Engineer: The target is a bacterial protein annotated as glutaminyl-tRNA synthetase: MKKLLFIFLFAIIASCSNSAEKTFITKASCGQCQFGIDSQKGCDLALKIDDKAYFVDGAKIDDFGDAHDKNIGLCNVIRKVSVTGKIENNRFKASAIKIVE

The starting binder is an antibody Fv: VH: EVQLQESGPSLVKPSQTLSLTCSVTGDSVILYEDSWIRKFPGNKLEYMGYITFLGSTYYHPSLKSRISITRDTSKNQYYLQLNSVTTEDTATYYCARDLGDYWGQGTSVTVSS VL: DIVLTQSPATLSVTPGDSVSLSCRASQSVYRNLHWYQQKSHESPRLLIKYSSTLASGIPSRFSGSGSGTDFTLSINSVETEDFGMYFCQQGLSTLYTFGGGTKLEIK

Where does it sit?

Analyst: Across strands bearing Phe24, Ile25, Lys27 and Lys80, a helix containing Gln34, and a loop with Asp50 and Asp51. Target residues have no prefix, while H: and L: mark the binder's heavy and light chains, each numbered sequentially. All structures and outcomes here are computed predictions, not measurements. Each step is compared with the template, the best design so far.

Engineer: Take H:Leu99→Phe with L:Leu92→Phe, in the two CDR3 loops. H:Leu99 has no stable contact, and L:Leu92's backbone hydrogen-bonds to Lys48. Does the variant outperform the template?

Analyst: No, it is predicted to underperform. No reliable pose emerges, so contacts cannot explain the decline or assign it to either substitution.

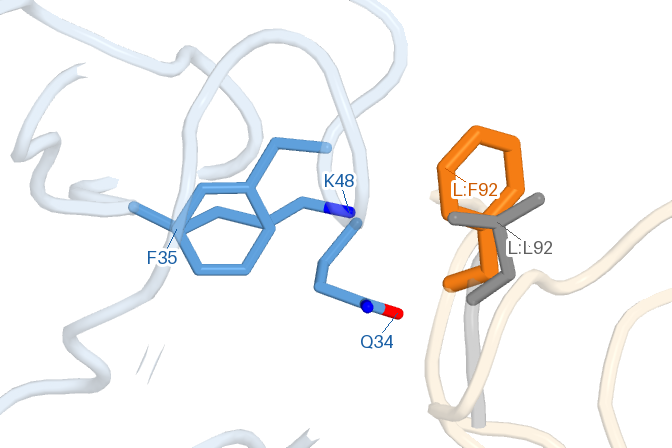
L:Leu92→Phe near Gln34, Phe35 and Lys48, with the old side chain gray, the new one orange and target residues blue. Throughout, dashed lines are the polar contacts of just the one model drawn; the description keeps to bonds found in a majority of the models.

Engineer: Now H:Leu99→Phe comes with L:Arg31→Lys in CDR-L1, where the arginine lies against Gln34 and Asn76 and bonds to Asn76's backbone. Would dropping this pair mean missing a better binder?

Analyst: No, predicted binding is about the same, and the template stays. The lysine keeps those contacts and adds a backbone bond to Gln34, while H:Phe99 finds no steady partner. The pose shifts, trading H:Glu33's salt bridge with Lys27 for one between H:Asp101 and Lys80, so gains and losses may cancel.

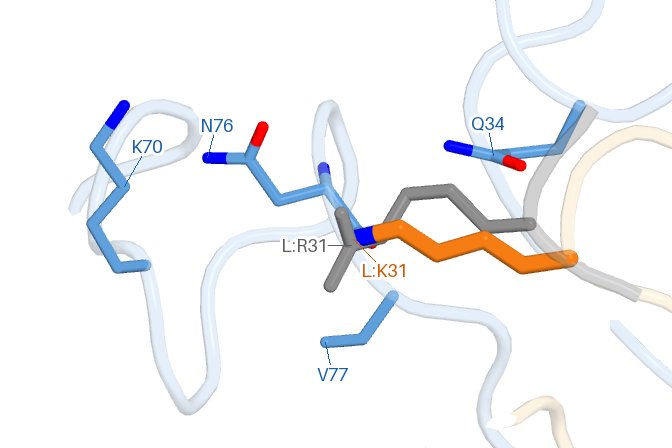
L:Arg31→Lys beside Gln34 and Asn76.

Engineer: How does L:Arg31→Lys stack up when paired with H:Phe53→Pro? That CDR-H2 phenylalanine rests on Ile25 and Thr26.

Analyst: Far ahead in the prediction, and this becomes the template. The pose shifts: H:Pro53 meets Phe24, H:Tyr32 meets Ile25, and H:Leu31 bonds backbone to backbone with Ile25, though the H:Glu33 salt bridge goes. L:Lys31 holds Gln34 and Asn76's backbone. Proline may suit this strand by being compact and rigid, but the pair shares the credit.

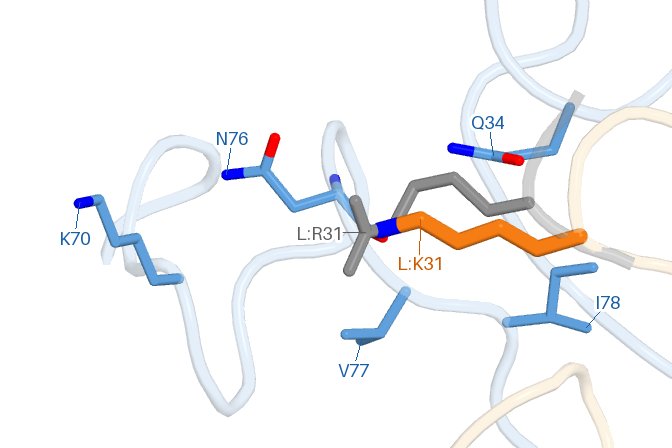
L:Arg31→Lys among Gln34, Asn76 and Ile78.

Engineer: What is the impact of H:Leu99→Phe with L:Thr94→Lys? The leucine still lacks a partner, and the CDR-L3 threonine touches Asp51 and bonds to it through its backbone.

Analyst: Predicted binding strength increases, and both join the template. H:Phe99 now reaches Thr26, while L:Lys94 keeps the threonine's contacts. Extra packing and a positive charge near the acidic loop could each help, although L:Lys94 forms no salt bridge.

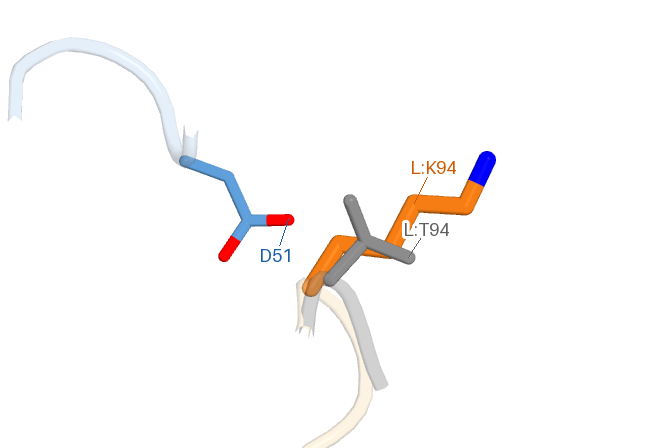
L:Thr94→Lys beside Asp51.

Engineer: Next door, L:Ser93 only grazes Asp51. Does L:Ser93→Thr improve binding?

Analyst: No, modelled binding stays about the same, so serine remains. Threonine is just as peripheral, and its extra methyl apparently finds little to do.

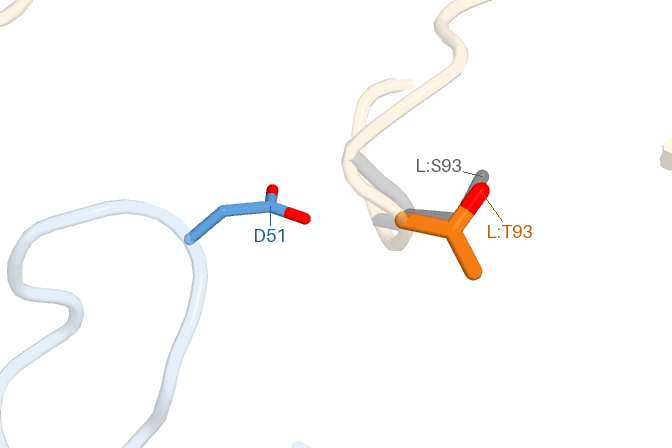
L:Ser93→Thr near Asp51.

Engineer: H:Tyr58 in CDR-H2 covers Asp50 and Asp51 and bonds to Asp50's backbone. Does H:Tyr58→Val retain less affinity than the template?

Analyst: No, it is expected to retain about the same, though it isn't adopted. Valine loses the bond and merely brushes Asp51, which suggests the tyrosine's contacts contribute little.

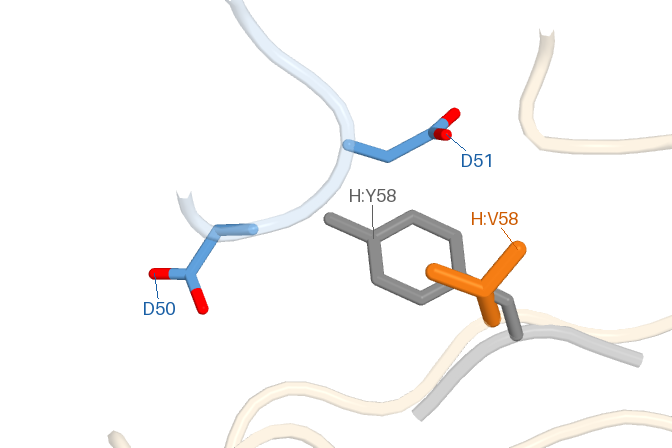
H:Tyr58→Val beside Asp50 and Asp51.

Engineer: Consider H:Asp101→Pro with L:Lys31→Asp. The CDR-H3 aspartate pairs with Lys80, and the lysine packs against and bonds to Gln34 and Asn76. Does this outperform the template?

Analyst: No, it is predicted to underperform badly, with no dependable pose. Proline cannot make the salt bridge and may distort the loop, while aspartate shortens the side chain and reverses its charge. Either could be responsible.

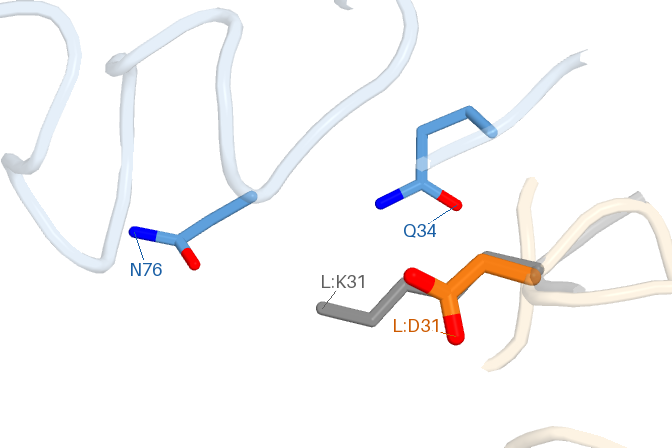
L:Lys31→Asp near Gln34 and Asn76, with the variant laid onto the earlier pose.

Engineer: Then H:Leu31→Ser with L:Lys94→Thr. Their backbones currently bond to Ile25 and Asp51 respectively, and the lysine also leans on Asp51. Would I miss a better binder by skipping this?

Analyst: No, skip it; predicted binding falls sharply, and the pose is uncertain. Threonine at L:94 was compatible with an earlier template, which casts suspicion on the small, polar serine without isolating it.

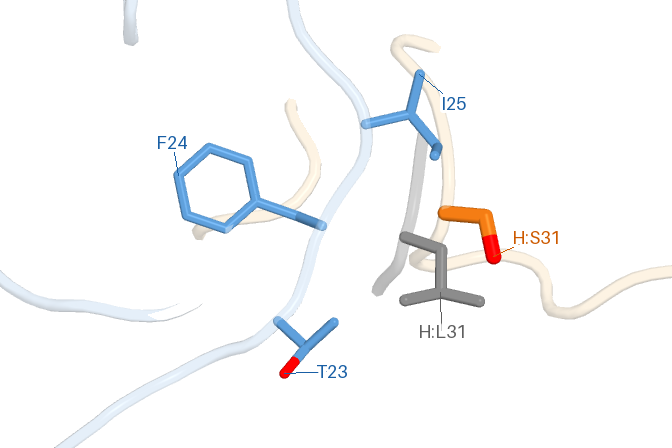
H:Leu31→Ser near Thr23, Phe24 and Ile25.

Engineer: How does H:Leu31→Tyr alone stack up, given that CDR-H1 backbone bond to Ile25?

Analyst: Roughly level in the prediction, so leucine stays. Tyrosine preserves the bond and adds contact with Thr23. The position seems to accept another bulky side chain without rewarding it.

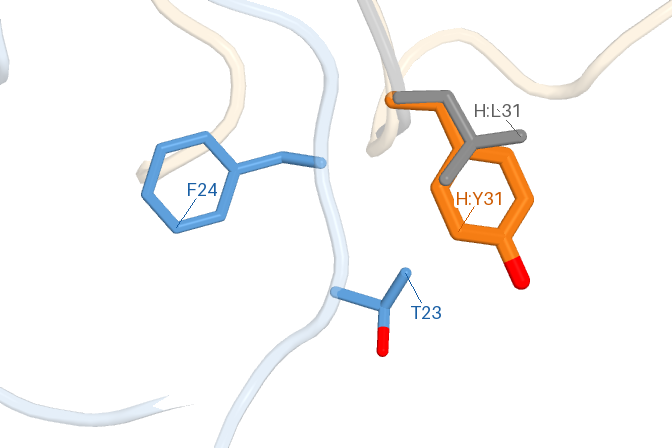
H:Leu31→Tyr beside Thr23 and Phe24.

Engineer: H:Pro53 sits against Phe24. What is the impact of reverting it, H:Pro53→Phe?

Analyst: Predicted binding strength decreases greatly, so proline stays. Phenylalanine reaches both Phe24 and Ile49, but neighbouring H:Leu54 loses its packing against Phe24 and Asp50. This isolates proline's value, which probably lies in shaping the loop so that its neighbour fits.

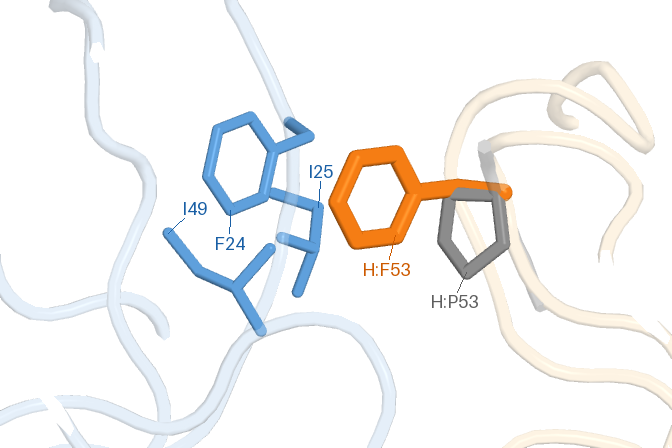
H:Pro53→Phe near Phe24, Ile25 and Ile49, with the old binder laid onto the new pose.

Engineer: L:Tyr30 in CDR-L1 lies over Gln34 and Gly36. Does L:Tyr30→Thr bind better?

Analyst: No, it is predicted to bind far worse. Threonine bonds to Gln34's backbone, but the ring's packing disappears and L:Lys31 loses hold of Gln34. A broad side chain seems to seat this loop on the helix in a way that a hydrogen bond cannot replace.

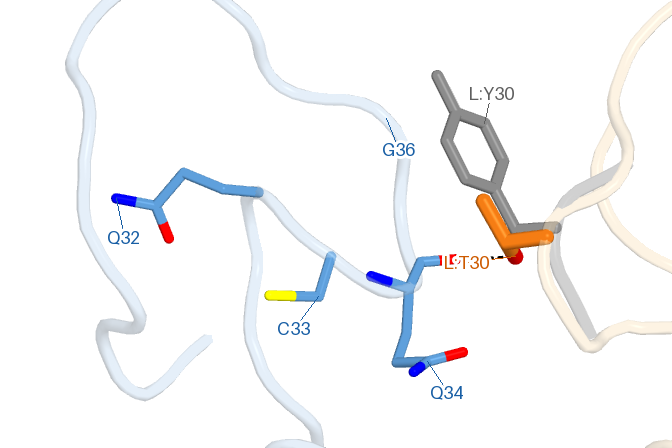
L:Tyr30→Thr beside Cys33, Gln34 and Gly36.

Engineer: L:Gly91 in CDR-L3 offers Lys27 a backbone hydrogen bond. Does L:Gly91→Asp retain less affinity?

Analyst: No, it is predicted to hold more, and it enters the template. Aspartate forms a salt bridge with Lys27, the likely source of the gain, since glycine has no side chain to meet that charge.

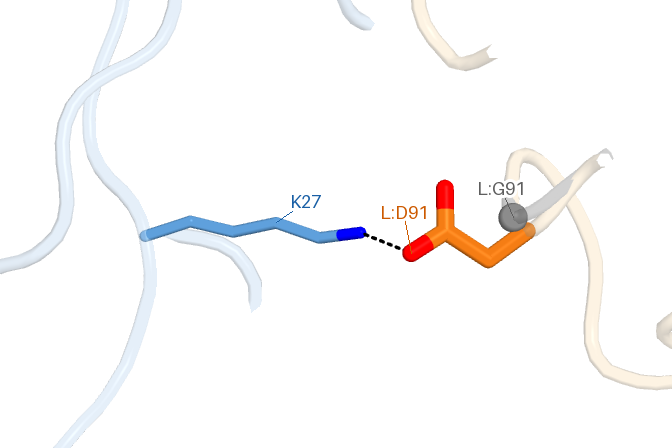
L:Gly91→Asp beside Lys27.

Engineer: H:Asp98 in CDR-H3 bridges to Lys80, as L:Asp91 does to Lys27. Does H:Asp98→Gly with L:Asp91→Asn outperform the template?

Analyst: No, it underperforms in the prediction. Glycine makes no lasting contact, and asparagine hydrogen-bonds to Lys27 without pairing its charge. Losing both salt bridges plausibly explains the decline, though their shares are unknown.

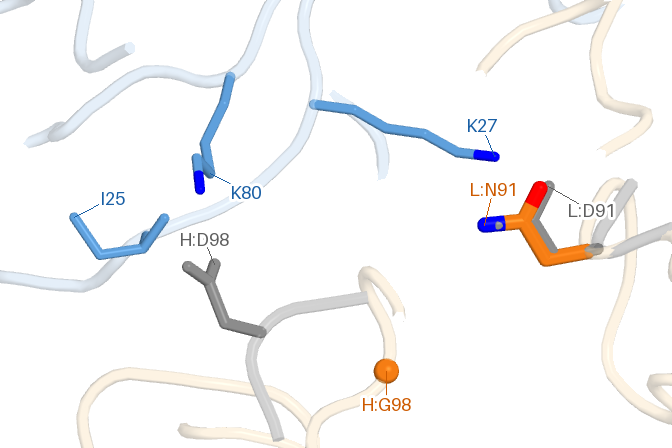
L:Asp91→Asn and H:Asp98→Gly with Ile25, Lys27 and Lys80.

Engineer: H:Tyr32 rests on Ile25, and H:Ser56 touches and hydrogen-bonds to Asp50. Would dropping H:Tyr32→Trp with H:Ser56→Asn cost me a better binder?

Analyst: No, drop it; expected binding declines steeply. Yet tryptophan keeps Ile25 and adds Lys80, and asparagine keeps the Asp50 contacts. Both are larger than what they replace, but the contacts don't explain this result.

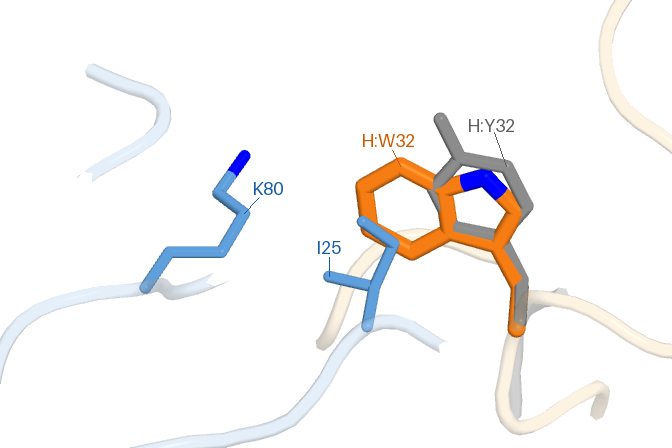
H:Tyr32→Trp beside Ile25 and Lys80.

Engineer: How does L:Leu92→Phe stack up by itself? The leucine's backbone still bonds to Lys48.

Analyst: About level in the prediction, so leucine remains. The bond survives and the ring meets Phe35, while H:Ser56 loses packing against Asp50. The backbone bond may matter more here than which hydrophobic side chain is present.

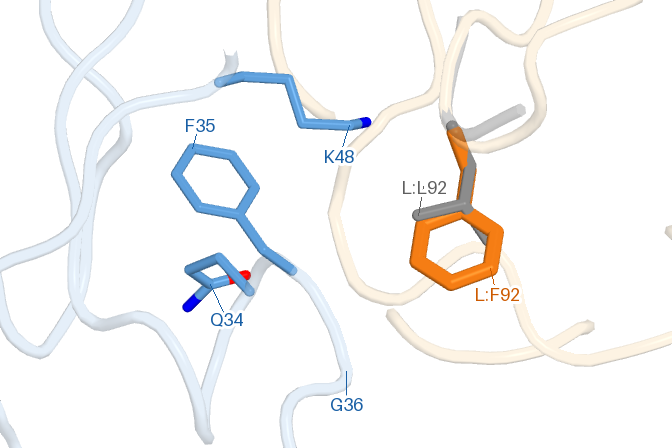
L:Leu92→Phe near Gln34, Phe35 and Lys48.

Engineer: What is the impact of H:Tyr58→His with L:Asp91→Arg? The tyrosine covers Asp50 and Asp51, and the aspartate pairs with Lys27.

Analyst: Predicted binding strength drops heavily, and neither is kept. Histidine only skims the two aspartates. Arginine leaves Lys27 and grazes Lys48, and CDR-H3 loses packing against Thr26 and Lys80. Since valine was tolerated at H:58, a positive charge placed near Lys27 is the likelier cause, though histidine isn't cleared.

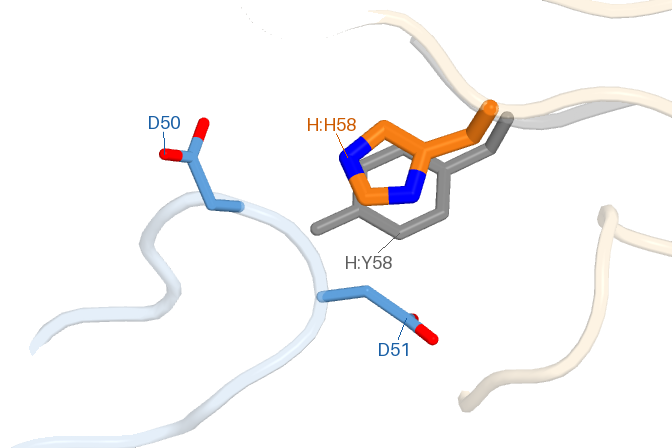
H:Tyr58→His beside Asp50 and Asp51.

Engineer: H:Ile30 in CDR-H1 makes only slight contact with Thr23 and Phe24, and L:Tyr50 in CDR-L2 lies against Lys27 and Ile78. Does H:Ile30→Glu with L:Tyr50→Trp improve binding?

Analyst: Yes, predicted binding goes up, and both are carried forward. Glutamate forms a salt bridge with Lys22, and tryptophan's larger ring extends the packing to Arg79 and Lys80. H:Leu31 also settles against Phe24 and Ile25. Charge pairing and broader coverage may both contribute.

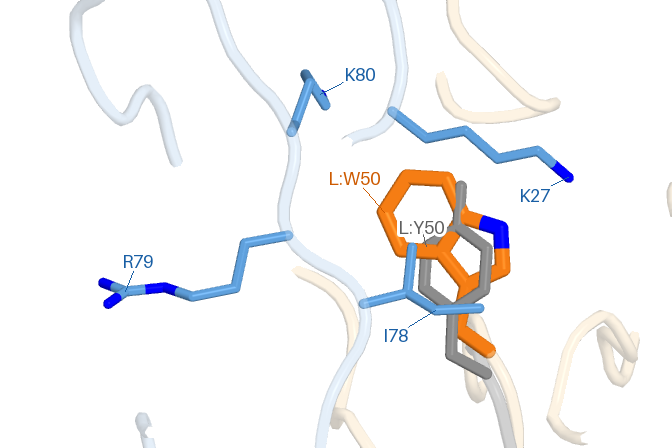
L:Tyr50→Trp among Lys27, Ile78, Arg79 and Lys80.

Engineer: Which design is best overall?

Analyst: That one, with a confidently modelled interface and predicted binding far better than the start. It carries H:Ile30→Glu, H:Phe53→Pro, H:Leu99→Phe, L:Arg31→Lys, L:Tyr50→Trp, L:Gly91→Asp and L:Thr94→Lys.

Its sequences are: VH: EVQLQESGPSLVKPSQTLSLTCSVTGDSVELYEDSWIRKFPGNKLEYMGYITPLGSTYYHPSLKSRISITRDTSKNQYYLQLNSVTTEDTATYYCARDFGDYWGQGTSVTVSS VL: DIVLTQSPATLSVTPGDSVSLSCRASQSVYKNLHWYQQKSHESPRLLIKWSSTLASGIPSRFSGSGSGTDFTLSINSVETEDFGMYFCQQDLSKLYTFGGGTKLEIK

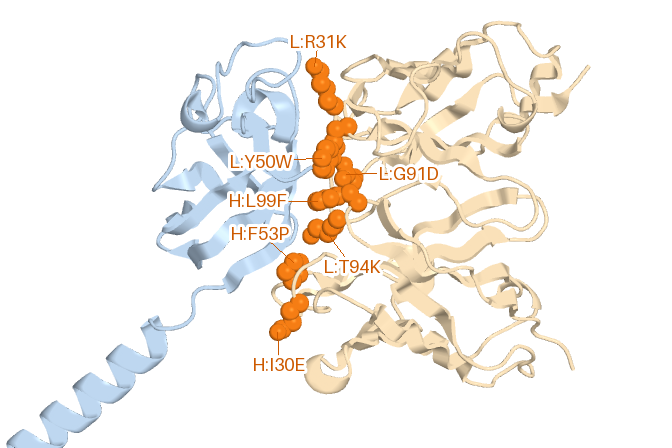
The final complex, with the target pale blue, the binder pale orange and side chains that differ from the start as orange spheres.

Engineer: So what does this target want from a binder?

Analyst: The predictions favor acidic side chains facing its lysines: L:Asp91 at Lys27, H:Asp98 and H:Asp101 at Lys80, and H:Glu30 at Lys22. They also favor proline at H:53, with H:Leu54 against Phe24, and the ring of L:Tyr30 over Gln34 and Gly36. Substitutions made alone support L:Asp91, H:Pro53 and L:Tyr30. The other acids, the aromatics at H:99 and L:50 and the lysines at L:31 and L:94 rest on paired changes.

H:31 bonds to Ile25 through its backbone and accepts leucine or tyrosine, while H:58, L:92 and L:93 show some latitude. The predictions argue against phenylalanine at H:53 and a small side chain at L:30. Less certainly, they argue against removing or reversing the acidic charges, putting serine at H:31 or aspartate at L:31, and enlarging H:32 and H:56 together.